Sequence changes in a minibinder against a bacterial DUF4942 protein

The target is a bacterial DUF4942 domain-containing protein.

Target sequence: MDEFLADSLRKMNAETGLLSVLSEQFRNSLDNNFHLFDKHAFRKHEPRQEGRNVLNASLWDIMSTGLSQYPRQLVEERSAEVRKGFYKLLEDEEFVHSITYSSNSVKQVRCRFTKAKAMFEEVFDAYPA

Starting minibinder: MELKELLKEAIEVFEPQVAYLEEEIEEKSKGDGDDEDLELSKSYLKNYKEIIKELKAFLKALN

Predicted structure:
């Protein structure tokens, strides 16, 4: 898990020309997250919560990675499904544990990325129009 | 909330994380620290530094 994550990020940052492309993917991901969650982006929260919780680095890792792969138009089309999937993840006690304690153990990292990947695949890869 | 505010807040979260990781790596390197935990810490340090770099570049581009 950790070697896979490290290798993926290394490939994303390897060459100068690739850095320019990766910067666009990075910014697209942040735009996607901001569109979906506005002031609550990258924060644990309940639907329609007024107060803004602290920004969570572990949640950032999975949400920025997951939403970097999809164009803005598709994210807009599937917004309701993404929000539902996100809030369902926050009901999963194992997932919440994996992002609540700042432990970077192999177990915690594997848990949060595996569950987030499954959610994104369900939203974007199942039942194409 | 504006995207610029999100970028600034993210930098404020990640910069202390980098400092923490640097201390953690130094401590692990003094022991028998050539294990998987040390390499994971090094990977996170590198990744968070790149995140900060990209955040600052994005924030500058929005100005």
């Amino acid at each position: 898990m950790d070697e896979f994550l490290a290798d993926s990020l290394r490939k994303m940052n390897a060459e100068t020309g690739l850095l320019s492309v990766l910067s666009e993917q990075f910014r697209n991901s942040l735009d996607n997250n901001f569109h979906l969650f506005d002031k609550h982006a990258f924060r644990k929260h309940e639907p329609r919560q007024e107060g803004r919780n602290v920004l969570n680095a572990s949640l950032w890792d999975i949400m920025s990675t997951g939403l970097s792969q999809y164009p803005r138009q598709l994210v807009e089309e599937r917004s309701a499904e993404v929000r539902k999937g996100f809030y369902k993840l926050l009901e999963d006690e194992e997932f919440v544990h994996s992002i609540t304690y700042s432990s970077n153990s192999v177990k915690q990292v594997r848990c949060r990325f595996t569950k987030a990947k499954a959610m994104f695949e369900e939203v974007f890869d199942a039942y194409p129009a | 909330m504006e995207l610029k505010e999100l970028l600034k807040e993210a930098i404020e979260v990640f910069e202390p994380q980098v400092a923490y990781l640097e201390e953690e790596i130094e401590e692990k390197s003094k022991g028998d620290g050539d294990d998987e935990d040390l390499e994971l810490s090094k990977s996170y340090l590198k990744n968070y530094k790149e995140i900060i770099k990209e955040l600052k570049a994005f924030l500058k581009a929005l100005n």

Every structure and every conclusion about binding here comes from computation, not measurement.

Trial 1. E50Q with L55Y ranked far lower than the starting design, which remained the baseline. In the binder's second helix, L55 had rested against the target's F26 and W60, while E50 had no lasting contact. The mutant could not be placed reliably. Tyrosine may have been too bulky beside the two rings, but the mutations were not tested separately.

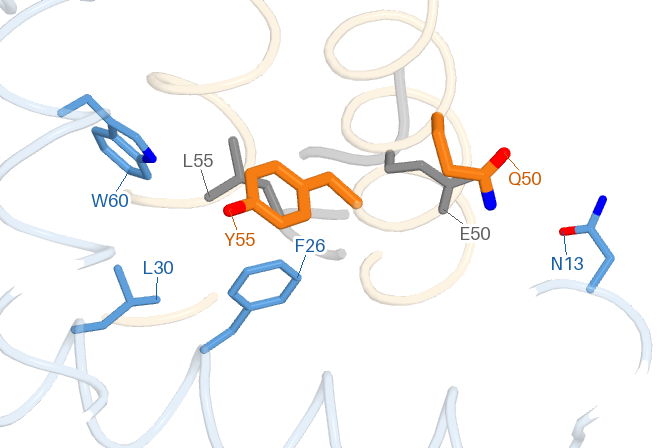
Binder mutations L55Y and E50Q near target N13, F26, L30 and W60, with old side chains in gray, new ones in orange and target residues in blue. Each close-up shows one of several predicted models, with close polar atoms joined by dashes; the text goes by what most predictions agree on, which may be fewer bonds.

Trial 2. L55N was predicted to impair binding and was dropped. Asparagine kept the contact with the target's W60 but lost F26, and the binder shifted, bringing its L6 against W60. A polar amide was probably a poor substitute for leucine on this aromatic surface.

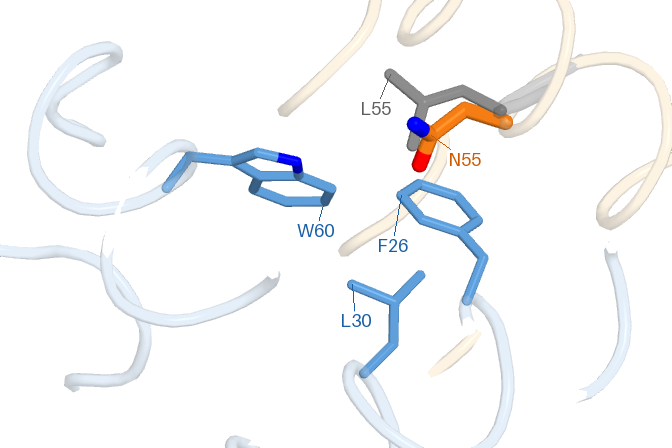
L55N with target F26, L30 and W60.

Trial 3. The predicted effect of L3V was negative, so the baseline stood. L3, early in the first helix, had only grazed the target's F34, yet the valine variant had no dependable binding mode. So light a contact hardly explained the result, although valine's weaker preference for helices may have mattered.

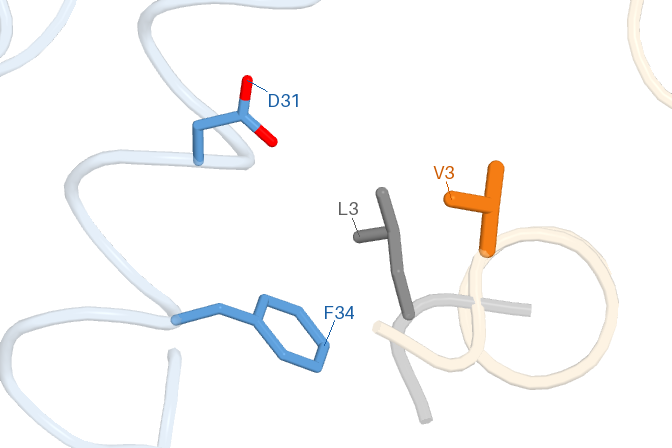
L3V with target D31 and F34.

Trial 4. F14I ranked lower and was not kept. From the first helix, F14 had lain against the target's A57 and W60; with isoleucine, the binder's placement became uncertain. Both side chains are hydrophobic, which suggests that the ring's reach and flat shape counted here.

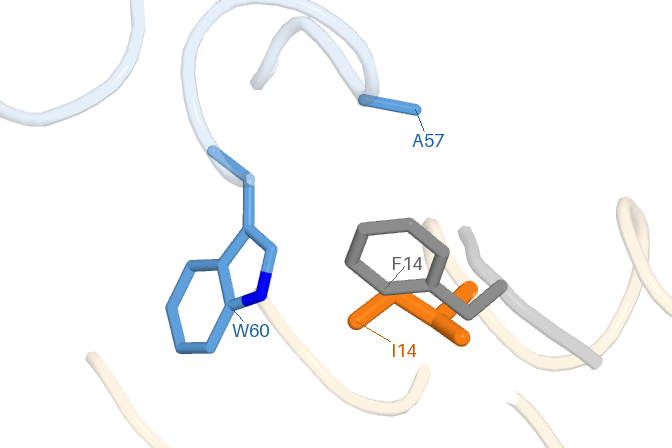
F14I with target A57 and W60.

Trial 5. Together, E9K and F58Y were predicted to impair binding, and both were discarded. E9 in the first helix had formed salt bridges with the target's R43 and R52, and F58 in the second had leaned on target R27. No reliable complex emerged. Lysine facing two arginines was a plausible cause, though this trial could not isolate it.

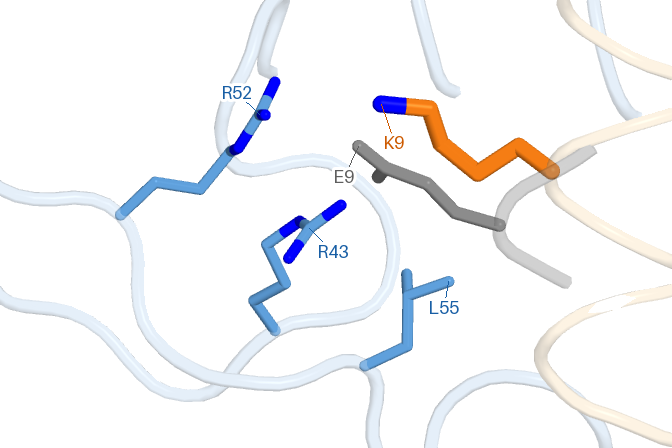
E9K with target R43, R52 and L55.

Trial 6. E9F plus L55M ranked lower, leaving the baseline unchanged. Again the binder had no convincing position. Phenylalanine could not replace E9's salt bridges to the target's R43 and R52, and flexible methionine may have fitted target F26 and W60 less well than leucine. Either could have been responsible.

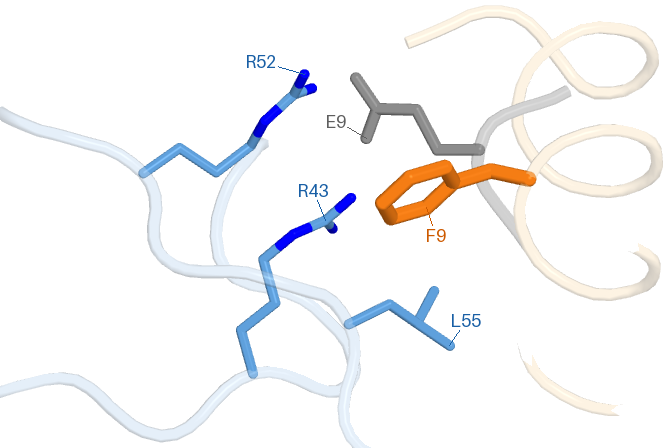
E9F with target R43, R52 and L55.

Trial 7. S43V with E50Q was predicted to improve binding, and the pair entered the baseline. Both lie in the second helix. Position 43 had no persistent target contact before or after, whereas Q50 now touched the target's T16. The neutral amide may have settled there more easily than glutamate, but valine could also have contributed. This made L55Y the likelier culprit in trial 1.

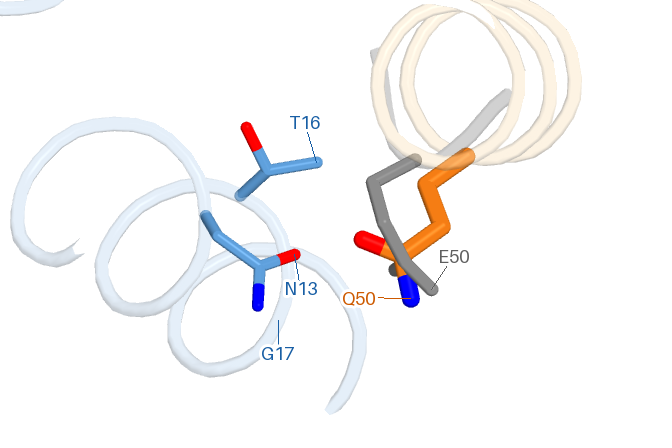
E50Q with target N13, T16 and G17.

Trial 8. F58Y, this time alone, ranked higher and was carried forward. F58 had been touching the target's R27 and L30. Tyrosine kept R27, gave up L30 and added a hydrogen bond to target D31, so its hydroxyl probably supplied the advantage. Elsewhere, binder V43 and Y44 reached target L9 and Q50 reached G17, while binder D37 and L40 lost contacts with V106 and V109, respectively. In hindsight, E9K looked more suspect in trial 5.

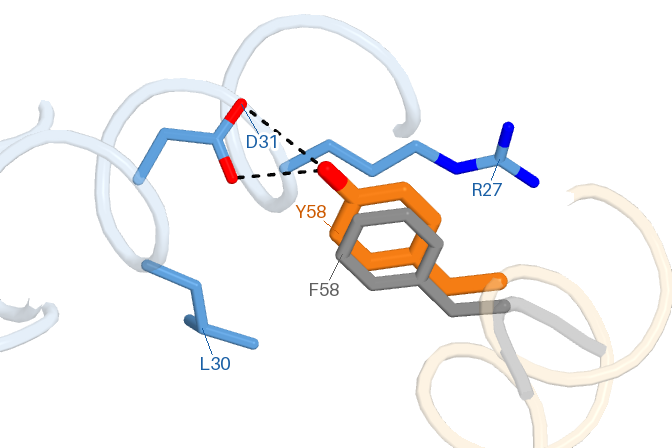
F58Y with target R27, L30 and D31.

Trial 9. For L55A the predicted effect was negative, and leucine stayed. Where leucine had covered the target's F26 and W60, alanine merely brushed F26. Binder N47 also lost its packing against target M12 and N13, and gains elsewhere did not compensate. A methyl group was probably too small to fill the space.

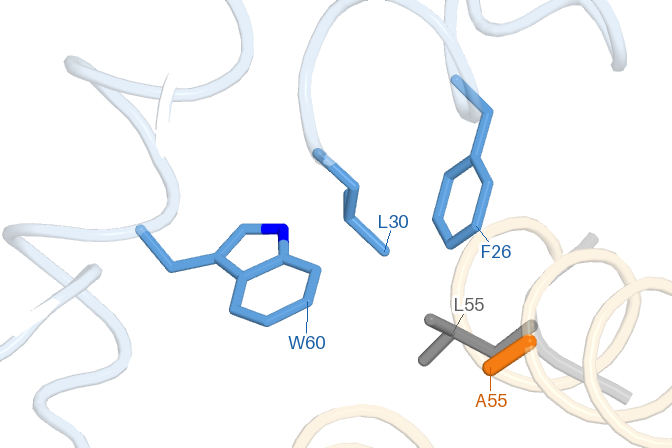
L55A with target F26, L30 and W60.

Trial 10. S41N with A61D ranked about level with the baseline and was not adopted. In the second helix, N41 made a faint contact with the target's N104, where serine had had no steady partner. Binder D61 turned alanine's marginal contact with target R27 into a salt bridge. Such a pair may earn little near an interface's edge, where water competes for both charges.

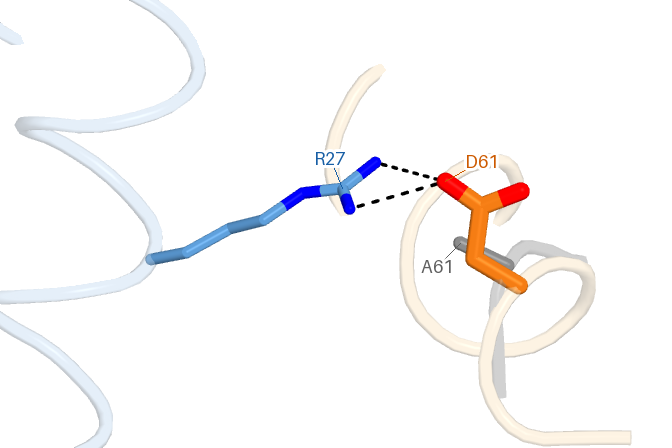
A61D with target R27.

Trial 11. Y44W and A61P were together predicted to impair binding severely, and neither was retained. Y44 in the second helix had sat among the target's L9, M12, D61, N104 and V109, hydrogen bonding to D61 and R112. Tryptophan reached F113 but lost M12 and both hydrogen bonds. Proline gave up the faint contact with target R27 and may have distorted the helix end. Both could have contributed to the drop.

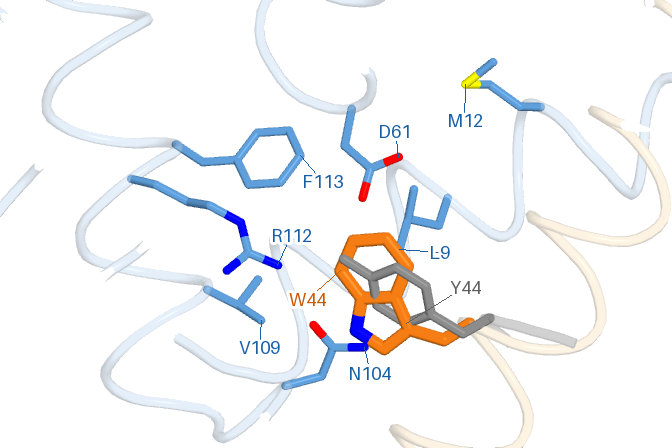
Y44W with target L9, M12, D61, N104, V109, R112 and F113.

Trial 12. L7Y with E36R ranked far lower, so the baseline held. In the first helix, Y7 made fuller contact with the target's L30 than leucine had. In the second, E36 had touched target M1 and V106 and hydrogen bonded to M1's backbone; arginine lost all this and lay near target R110. Charge repulsion was a likely factor, though tyrosine's share remained unknown.

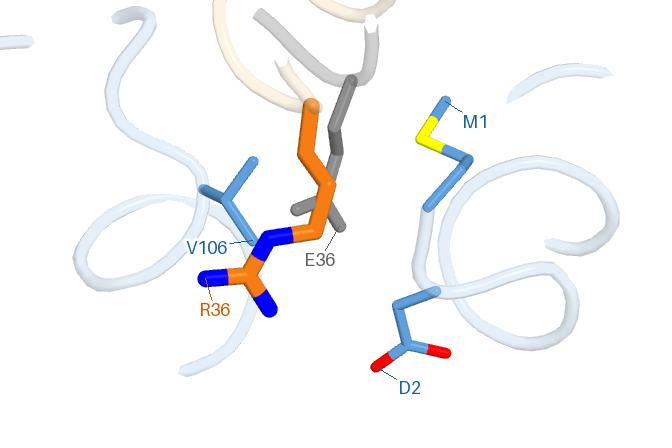
E36R with target M1, D2 and V106.

Trial 13. The predicted effect of M1F with Y48R was positive, and both joined the baseline. At the binder's N-terminus, phenylalanine kept methionine's contacts with the target's K39 and R52 and added F34. In the second helix, R48 replaced tyrosine's hydrogen bond to target D61 with a salt bridge. Other contacts rearranged, with binder Y58 regaining target L30. Extra aromatic packing and charge pairing were both plausible benefits, but their contributions could not be separated.

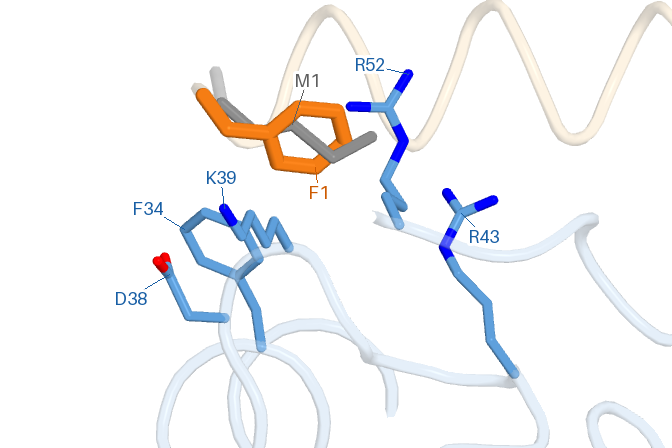
M1F with target F34, D38, K39, R43 and R52.

Trial 14. L6H was predicted to impair binding and was set aside. L6 in the first helix had nestled against the target's F42. Histidine instead touched A41 and hydrogen bonded to R43, apparently an inadequate exchange for the hydrophobic contact.

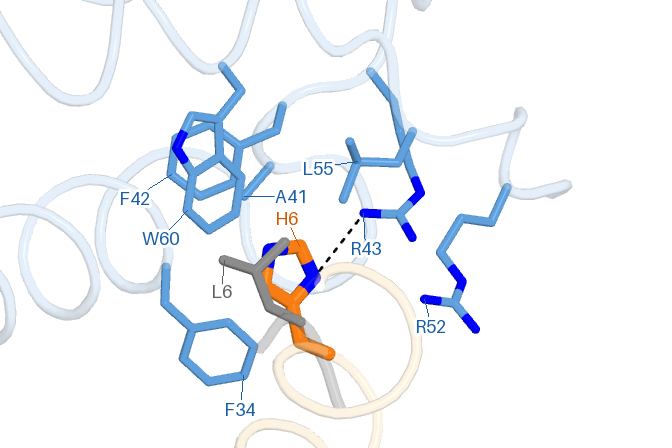
L6H with target F34, A41, F42, R43, R52, L55 and W60.

Trial 15. N47Y with I51V, both in the second helix, ranked lower and went no further. N47 had touched the target's M12 and hydrogen bonded to its backbone and to N13. Tyrosine traded these for packing on target L18 and D61. V51 still met target F26 and W60, with one carbon fewer than isoleucine. The lost hydrogen bonds, the thinner packing or both may have explained the decline.

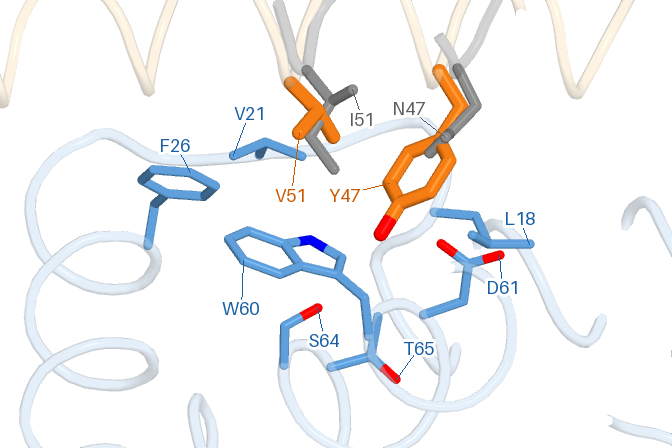
N47Y and I51V with target L18, V21, F26, W60, D61, S64 and T65.

Trial 16. E36L left predicted binding essentially unchanged, and glutamate was retained. Leucine kept the contact with the target's V106 and exchanged M1 for L5 and S8. Binder D35 and E39 gained contacts nearby, but L40 and V43 lost target L9, so the changes may have cancelled. An acidic residue did not appear essential here.

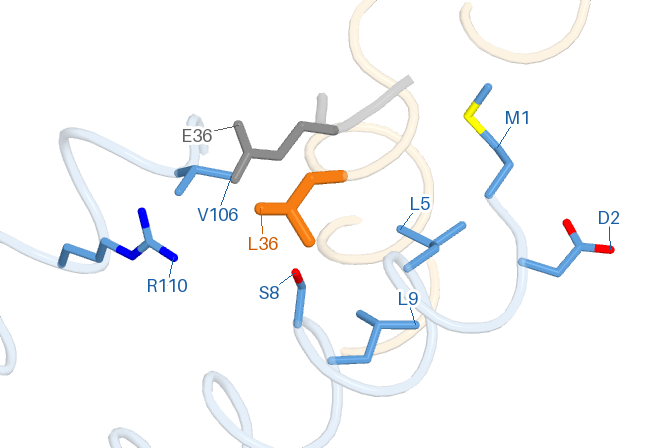
E36L with target M1, D2, L5, S8, L9, V106 and R110.

Trial 17. Q17N with Y58F had a negative predicted effect and was rejected. Shortening Q17 in the first helix removed a weak contact with the target's A57. F58 still rested on target R27 and L30 but could not hydrogen bond to D31. That agreed with trial 8, although Q17N may have added to the loss.

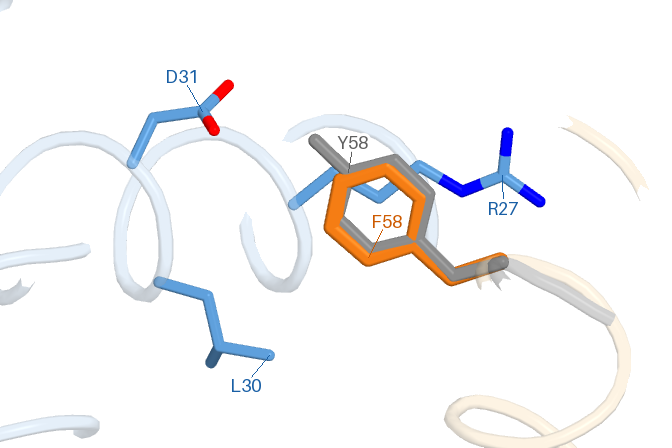
Y58F with target R27, L30 and D31.

Trial 18. Y44K ranked lower, and tyrosine stayed. Y44 had been packing against the target's M12 and V109 and hydrogen bonding to D61 and R112. Lysine replaced these with packing and a hydrogen bond at N104, while bringing its positive charge near R112. As with tryptophan, losing tyrosine's combination of ring and hydroxyl probably hurt.

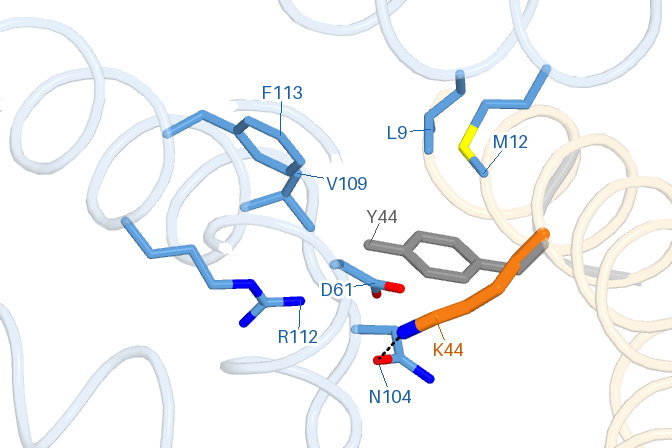
Y44K with target L9, M12, D61, N104, V109, R112 and F113.

The best design was the one from trial 13, which carried M1F, S43V, Y48R, E50Q and F58Y. It ranked far higher than the start and had a confidently predicted interface.

Final sequence: FELKELLKEAIEVFEPQVAYLEEEIEEKSKGDGDDEDLELSKVYLKNRKQIIKELKAYLKALN

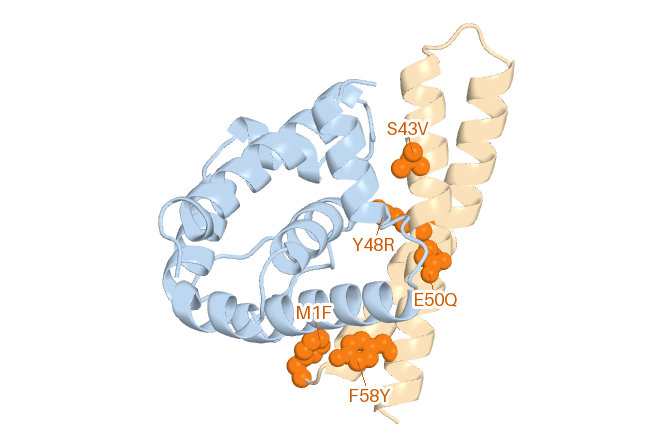
The whole final complex, with the target in pale blue, the binder in pale orange and side chains that differ from the start as orange spheres.

For this target, the predictions favored well-fitted hydrophobic side chains over its aromatic residues: binder L55 and I51 on F26 and W60, F14 on A57 and W60, and L6 on F42. Leucine was also preferred to valine at binder position 3, beside target F34. Tyrosine suited binder positions 44 and 58, where it combined packing with hydrogen bonds, to target D61 and R112 from the former and D31 from the latter.

With support only from paired mutations, the predictions also favored binder E9 facing target R43 and R52, N47 bonding to M12 and N13, R48 facing D61, and F1 against F34, along with V43 and Q50. They argued against shrinking, enlarging or adding polarity to binder L55, removing the ring at 14, and placing positive charges at 9, 36 or 44, close to target arginines. Proline at binder position 61 was also suspect, and a new hydrogen bond did not make up for lost hydrophobic packing at 6 or 44.